Q: A phenylalanine in a loop sits between the strand and helix residues of this site. The target is an HTH LytTR-type domain-containing protein from Prevotellaceae.

Target sequence: MDKKYILLSNSNTLIKIPIECLVCIMSDGSYSIVSLIDRTTYTFSFNLHSFEIFLESQLGLESQKFIRVGKSLIVNSEYIFSIDIQKQEIVLSDHEMRIKLHQKASKEALKELKSIIEESINKKRIKI

Starting minibinder, 73 residues: GKSVEEFLEELMEAAKNGDARGIAKAVNSVAEELPKEEREEFFARAFEKLGEYDSPKYKQYAEFVRNLKLAVQ

The two are predicted to dock like this:
């Protein structure tokens, strides 16, 4: 897989996004809102399900780092700082703490996300 | 292999059914199987067919297909 960028276009904008700069994608019900590490956002008219398919199509196995959280959020798992099920909160941050985003999600969605992350960590330790 | 018309039927059936994965499959197959002139014909006709409808659904799929096209070029 050679592609390290995603190209996205809407009626007013064409953007080339390095995948490491993509922090999360949020839904407002009909539109997908892409949030980058520099806090810039871009809006596209296709929904999160279509965005998941787009990511799979363009990135293959690397799309696995982008995880659907409930109905309204896709997160780049490399930016997950904390998951708090009781507070219904996920915090996304970069390694240098230059960005810190707080997002809400249901307890059930966060339980599932936490399970996915913990399973991934266990598989790495077993293979090492 | 499939013709432009057959891929267009596949794309429009997927769009009618709300099948984003089917849409992406049709676009990827066009990119893999058709020569340049037929790929250009496919996309031009796909946008024409999706644009025949004044509906949010097909407008969203037109933008989705436009982005898939960028990715396969």
């Amino acid at each position: 897989m050679d592609k390290k960028y995603i190209l996205l276009s809407n009626s007013n904008t064409l953007i080339k996004i390095p995948i490491e700069c993509l922090v999360c994608i949020m839904s407002d019900g009909s539109y997908s809102i892409v949030s980058l590490i520099d806090r810039t956002t871009y809006t596209f008219s296709f929904n999160l399900h279509s965005f998941e398919i787009f990511l799979e199509s363009q990135l293959g196995l690397e799309s696995q780092k982008f995880i659907r959280v409930g109905k309204s959020l896709i997160v780049n798992s490399e930016y997950i700082f904390s998951i708090d099920i009781q507070k219904q909160e996920i915090v996304l941050s970069d390694h240098e703490m230059r960005i810190k985003l707080h997002q809400k999600a249901s307890k059930e969605a966060l339980k599932e996300l936490k399970s996915i992350i913990e399973e991934s960590i266990n598989k790495k330790r077993i293979k090492i | 292999g499939k013709s432009v018309e057959e891929f267009l039927e596949e794309l429009m059936e997927a769009a009618k059914n709300g099948d984003a994965r089917g849409i992406a499959k049709a676009v990827n197959s066009v990119a893999e199987e058709l020569p340049k002139e037929e790929r250009e014909e496919f996309f031009a006709r796909a946008f024409e067919k999706l644009g025949e409808y004044d509906s949010p659904k097909y407008k969203q799929y037109a933008e989705f297909v436009r982005n898939l096209k960028l990715a396969v070029q």

How do they meet?

A: That phenylalanine, target F46, touches E63, F64 and N67 on binder helix 4, while binder helix 2 meets target S50, I53, E56 and S57. Every structure and effect on binding here comes from computation, not from measurement.

Q: What does the binder mutation G51→A do?

A: The calculation is indifferent, so the baseline stays. Neither residue at this helix 3 position keeps contact with the target.

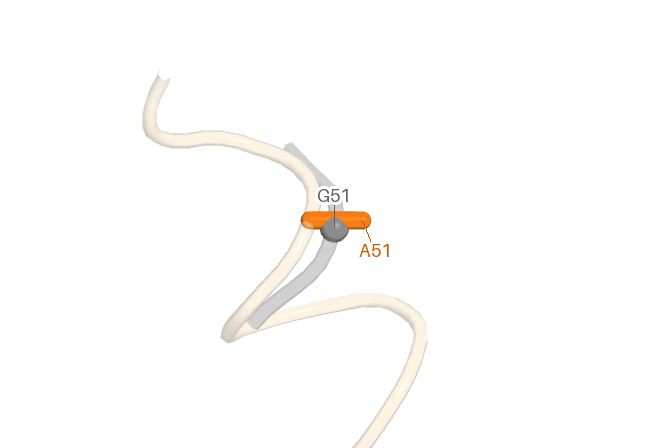
G51→A, with no target residue near enough to draw; close-ups show old side chains gray, new ones orange and target residues blue. Each close-up shows one of several predicted models, with close polar atoms joined by dashes; the discussion ignores those that don't recur across predictions.

Q: And R21→K + E63→P + L70→V?

A: The set is disfavored. K21 loses the salt bridge to target E56, and P63 loses hydrogen bonding to target S45, though V70 rests against target L7. Proline may also strain helix 4.

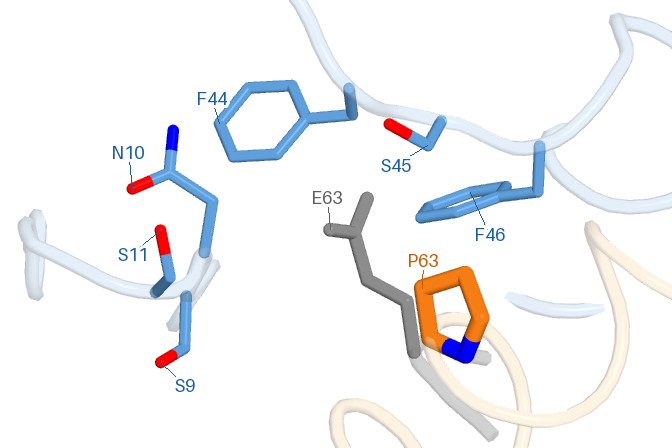
E63→P beside target N10, S45 and F46.

Q: What about A24→I + F64→L + A71→S?

A: The calculation disfavors it. I24 reaches target I53, but L64 gives up target S50 and I53, suggesting that leucine covers less than the ring does. S71 trades a backbone hydrogen bond with target K3 for a bond to Q58.

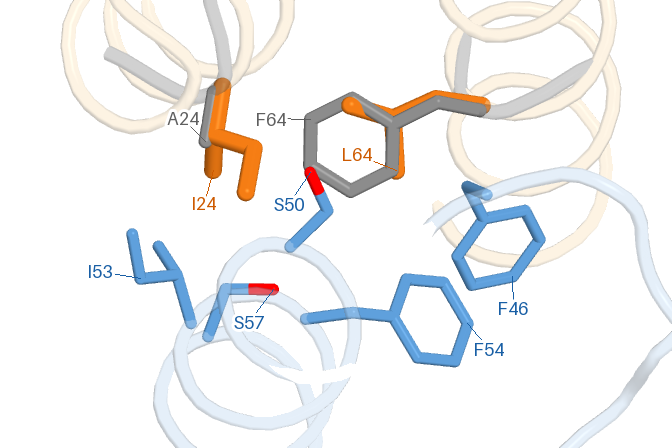
F64→L + A24→I with target F46, S50, I53 and F54.

Q: How does A71→Q fare alone?

A: It comes out about level and is not kept. Glutamine reaches target L7 and F54 and hydrogen-bonds to the L7 backbone, yet the added contacts bring no clear predicted gain.

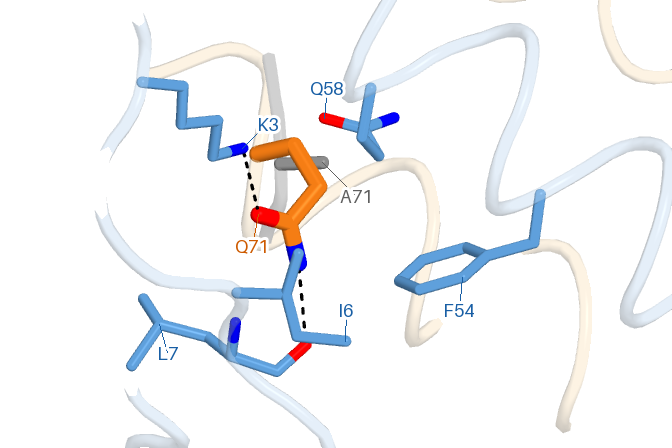
A71→Q among target K3, L7, F54 and Q58.

Q: And A20→L + N67→T + A71→Q?

A: This round is favored and becomes the baseline. The larger L20 reaches target H49 and I53, and Q71 bonds to the target backbone at Y5 and L7. Meanwhile T67 and E63 lose their bonds to target S9 and S45, respectively. Since A71→Q alone is neutral, the nonpolar contact of L20 is a plausible contributor, but it is not isolated.

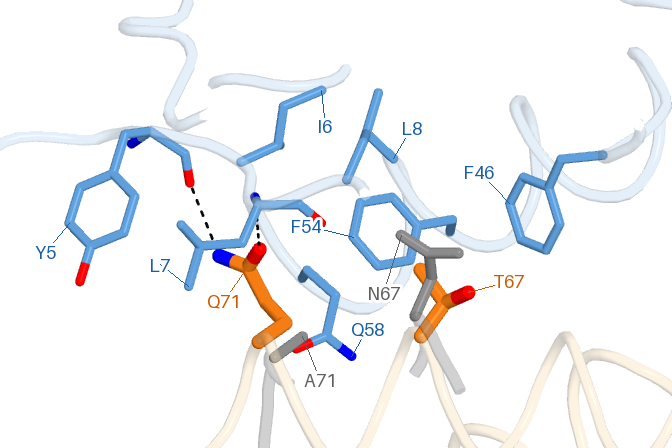
N67→T + A71→Q with target Y5, L7, F46 and F54.

Q: What happens with N28→Q + T67→Q?

A: The calculation favors the pair, and both carry forward. Q28 lets go of target S57 and Q58. Q67 regains target L8 and the hydrogen bond to the S9 backbone, probably because an amide reaches farther than threonine's hydroxyl. Binder Q60 and R66 also gain bonds, to target N47 and S9.

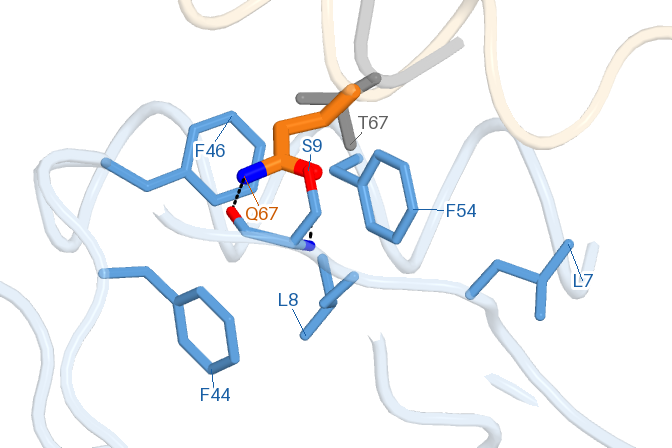
T67→Q near target L8, S9, F46 and F54.

Q: How about L20→I + F64→V?

A: It is strongly disfavored. I20 loses target H49, and V64 only grazes the target where phenylalanine spans F46, S50, I53 and F54. Valine probably leaves this largely hydrophobic patch underfilled, and both replacements are beta-branched, which suits helices less well.

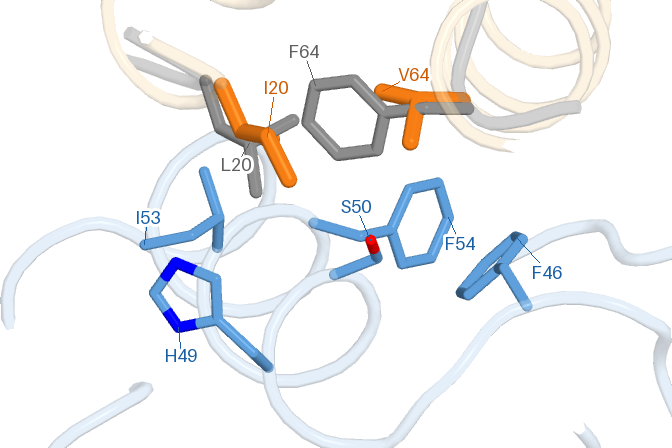
L20→I + F64→V facing target F46, H49, I53 and F54.

Q: What comes of L20→F + L68→R + L70→Y?

A: The calculation heavily disfavors it and finds no reliable binding arrangement. In the baseline, L20 lies against the target helix, L68 against target F54, and L70 against target L7, L8 and L14. Rings or a charge may fit these places poorly.

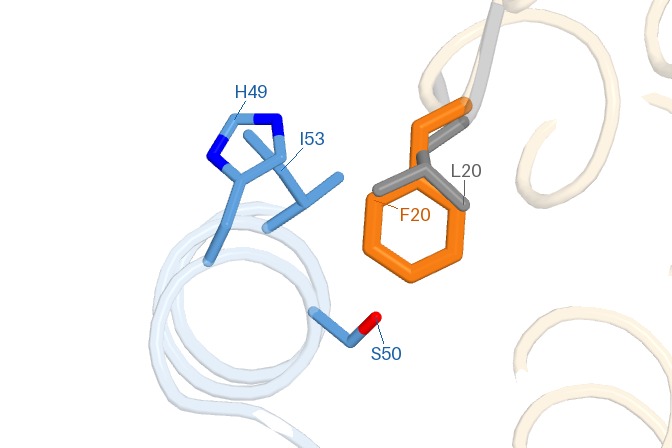
L20→F overlaid on the baseline pose, by target H49, S50 and I53.

Q: And Q60→M + E63→L + L68→F?

A: This too is strongly disfavored, with no dependable pose. Methionine's side chain cannot replace the hydrogen bond from Q60 to the target N47 backbone, but the cause remains uncertain.

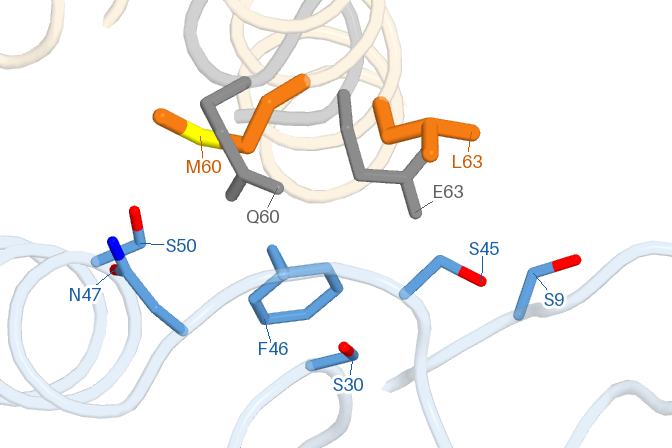
Q60→M + E63→L with target S45, F46, N47 and S50.

Q: Where does L20→Y + L68→T land?

A: It is disfavored by a wide margin. Y20 touches the same target residues as leucine, while the shorter T68 scarcely reaches target F54. Binder E63 also loses target F46, and Q71 shifts its packing from target L7 to I6. Poorer coverage of the target's aromatic rings may be the cost.

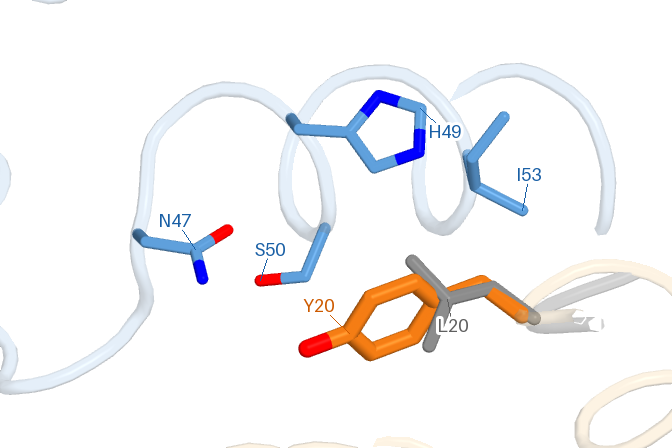
L20→Y beside target H49, S50 and I53.

Q: What does Q60→N do?

A: It is favored by the calculation and joins the baseline. The shorter amide keeps the bond to the target N47 backbone, adds a hydrogen bond to S50 and settles against F46. Binder E63 also gains contact with target S45. The same polar group seems to fit better when held closer to its helix.

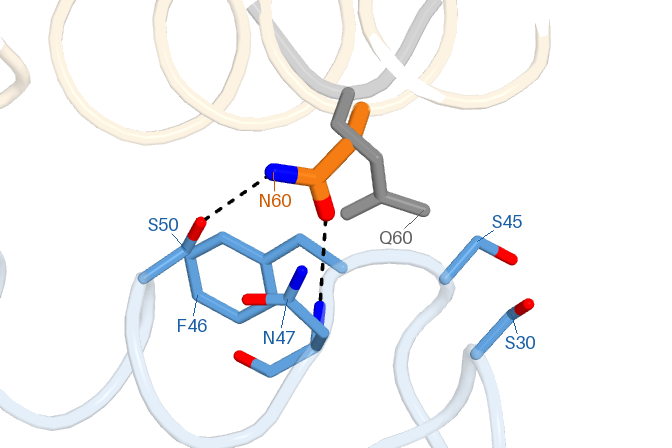
Q60→N among target F46, N47 and S50.

Q: And L70→I + Q71→V?

A: The calculation strongly disfavors them. I70 keeps target L7 but loses L8 and L14. V71 still meets target F54 and Q58, but has no amide to bond to the L7 backbone. Both appear to loosen the hold on the target's strands.

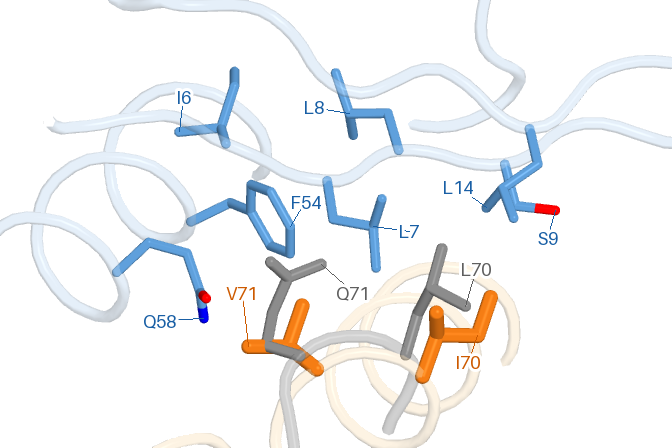
L70→I + Q71→V with target L7, L8, L14, F54 and Q58.

Q: What about L20→Q + R21→K + F64→L?

A: That round is disfavored. Q20 gains a hydrogen bond to target S50, but both it and L64 lose target I53, and K21 loses the bridge to target E56. The new bond apparently cannot repay those losses.

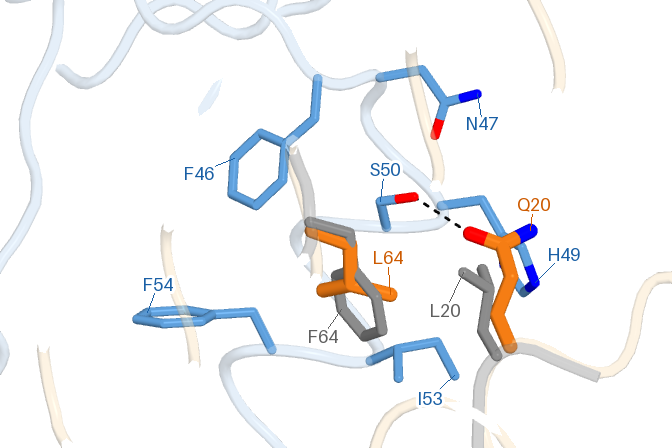
F64→L + L20→Q near target F46, H49, S50 and I53.

Q: How does R21→V + L70→I + Q71→V fare?

A: It is sharply disfavored. V21 cannot pair with target E56, V71 loses the bond to target L7, and I70 only brushes the strands. Binder R66 also loses a bond to target S9. The two helix 4 mutations already fare badly without V21, so its share is unclear.

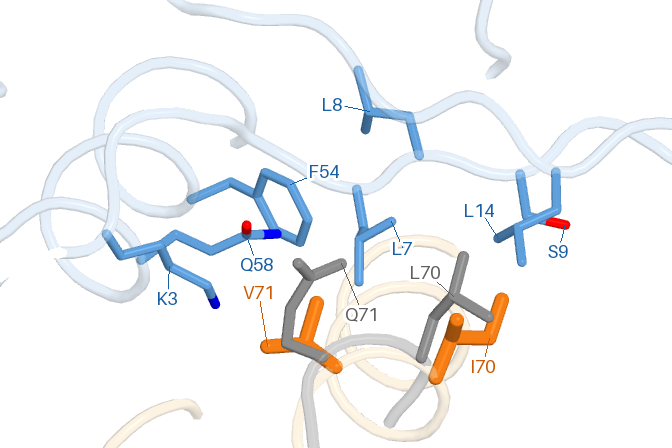
L70→I + Q71→V beside target L7, S9, L14 and F54.

Q: And Q67→F + L70→K?

A: The pair is strongly disfavored, leaving no trustworthy pose. Phenylalanine lacks the amide that bonds to the target S9 backbone, and lysine brings a charge toward target L7, L8 and L14. Either could be responsible.

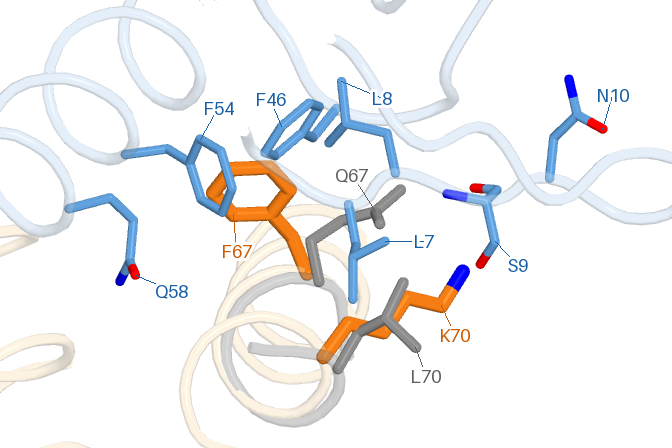
Q67→F + L70→K overlaid on the baseline pose, with target L7, L8, S9 and L14.

Q: What of R21→L + E63→V + Q71→H?

A: The calculation disfavors it greatly and cannot place the binder with confidence. Leucine removes the charge that pairs with target E56, and histidine may not reproduce glutamine's bond to target L7, though no new contacts are available to confirm this.

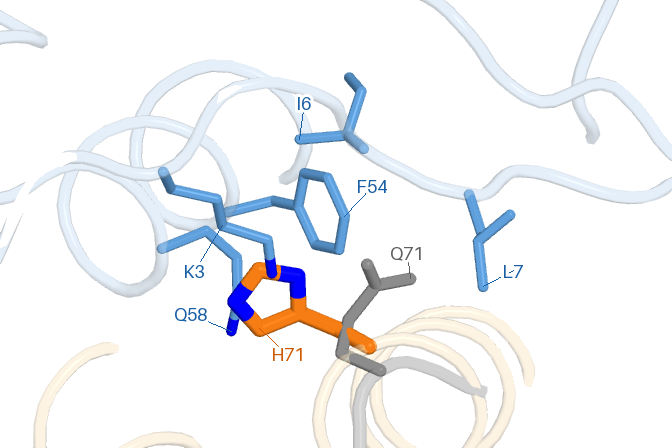
Q71→H overlaid on the baseline pose, near target L7, F54 and Q58.

Q: Which design is best overall?

A: It carries A20→L + N28→Q + Q60→N + N67→Q + A71→Q. The calculation favors it far above the start, and its predicted interface is confident.

Final sequence: GKSVEEFLEELMEAAKNGDLRGIAKAVQSVAEELPKEEREEFFARAFEKLGEYDSPKYKNYAEFVRQLKLQVQ

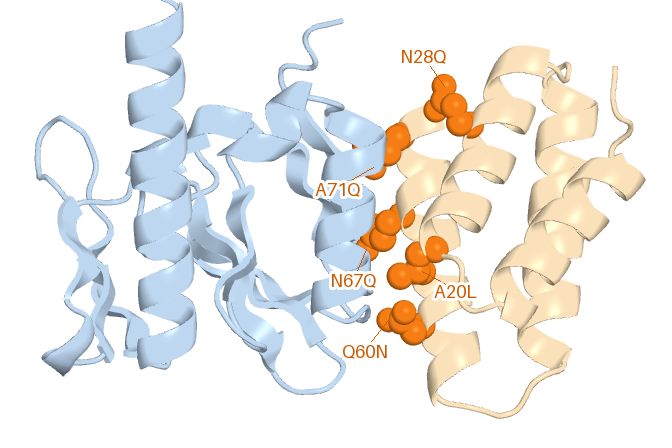
The final complex, with the target pale blue, the binder pale orange and side chains that differ from the start as orange spheres.

Q: What does this target want from a binder?

A: The predictions favor a hydrophobic center, with binder F64 across target F46, S50, I53 and F54. Leucines surround it: L20 on the target helix, L68 on target F54 and L70 on the strands. At the rim, they favor amides that reach the target backbone, N60 to N47, Q67 to S9 and Q71 to L7, along with binder R21 paired with target E56 and binder R66 bonded to target S9.

They disfavor combinations that shrink F64, replace those leucines, remove the amides or give up R21. Only Q60→N shows its benefit alone, so the other preferences are inferred from mutations made together.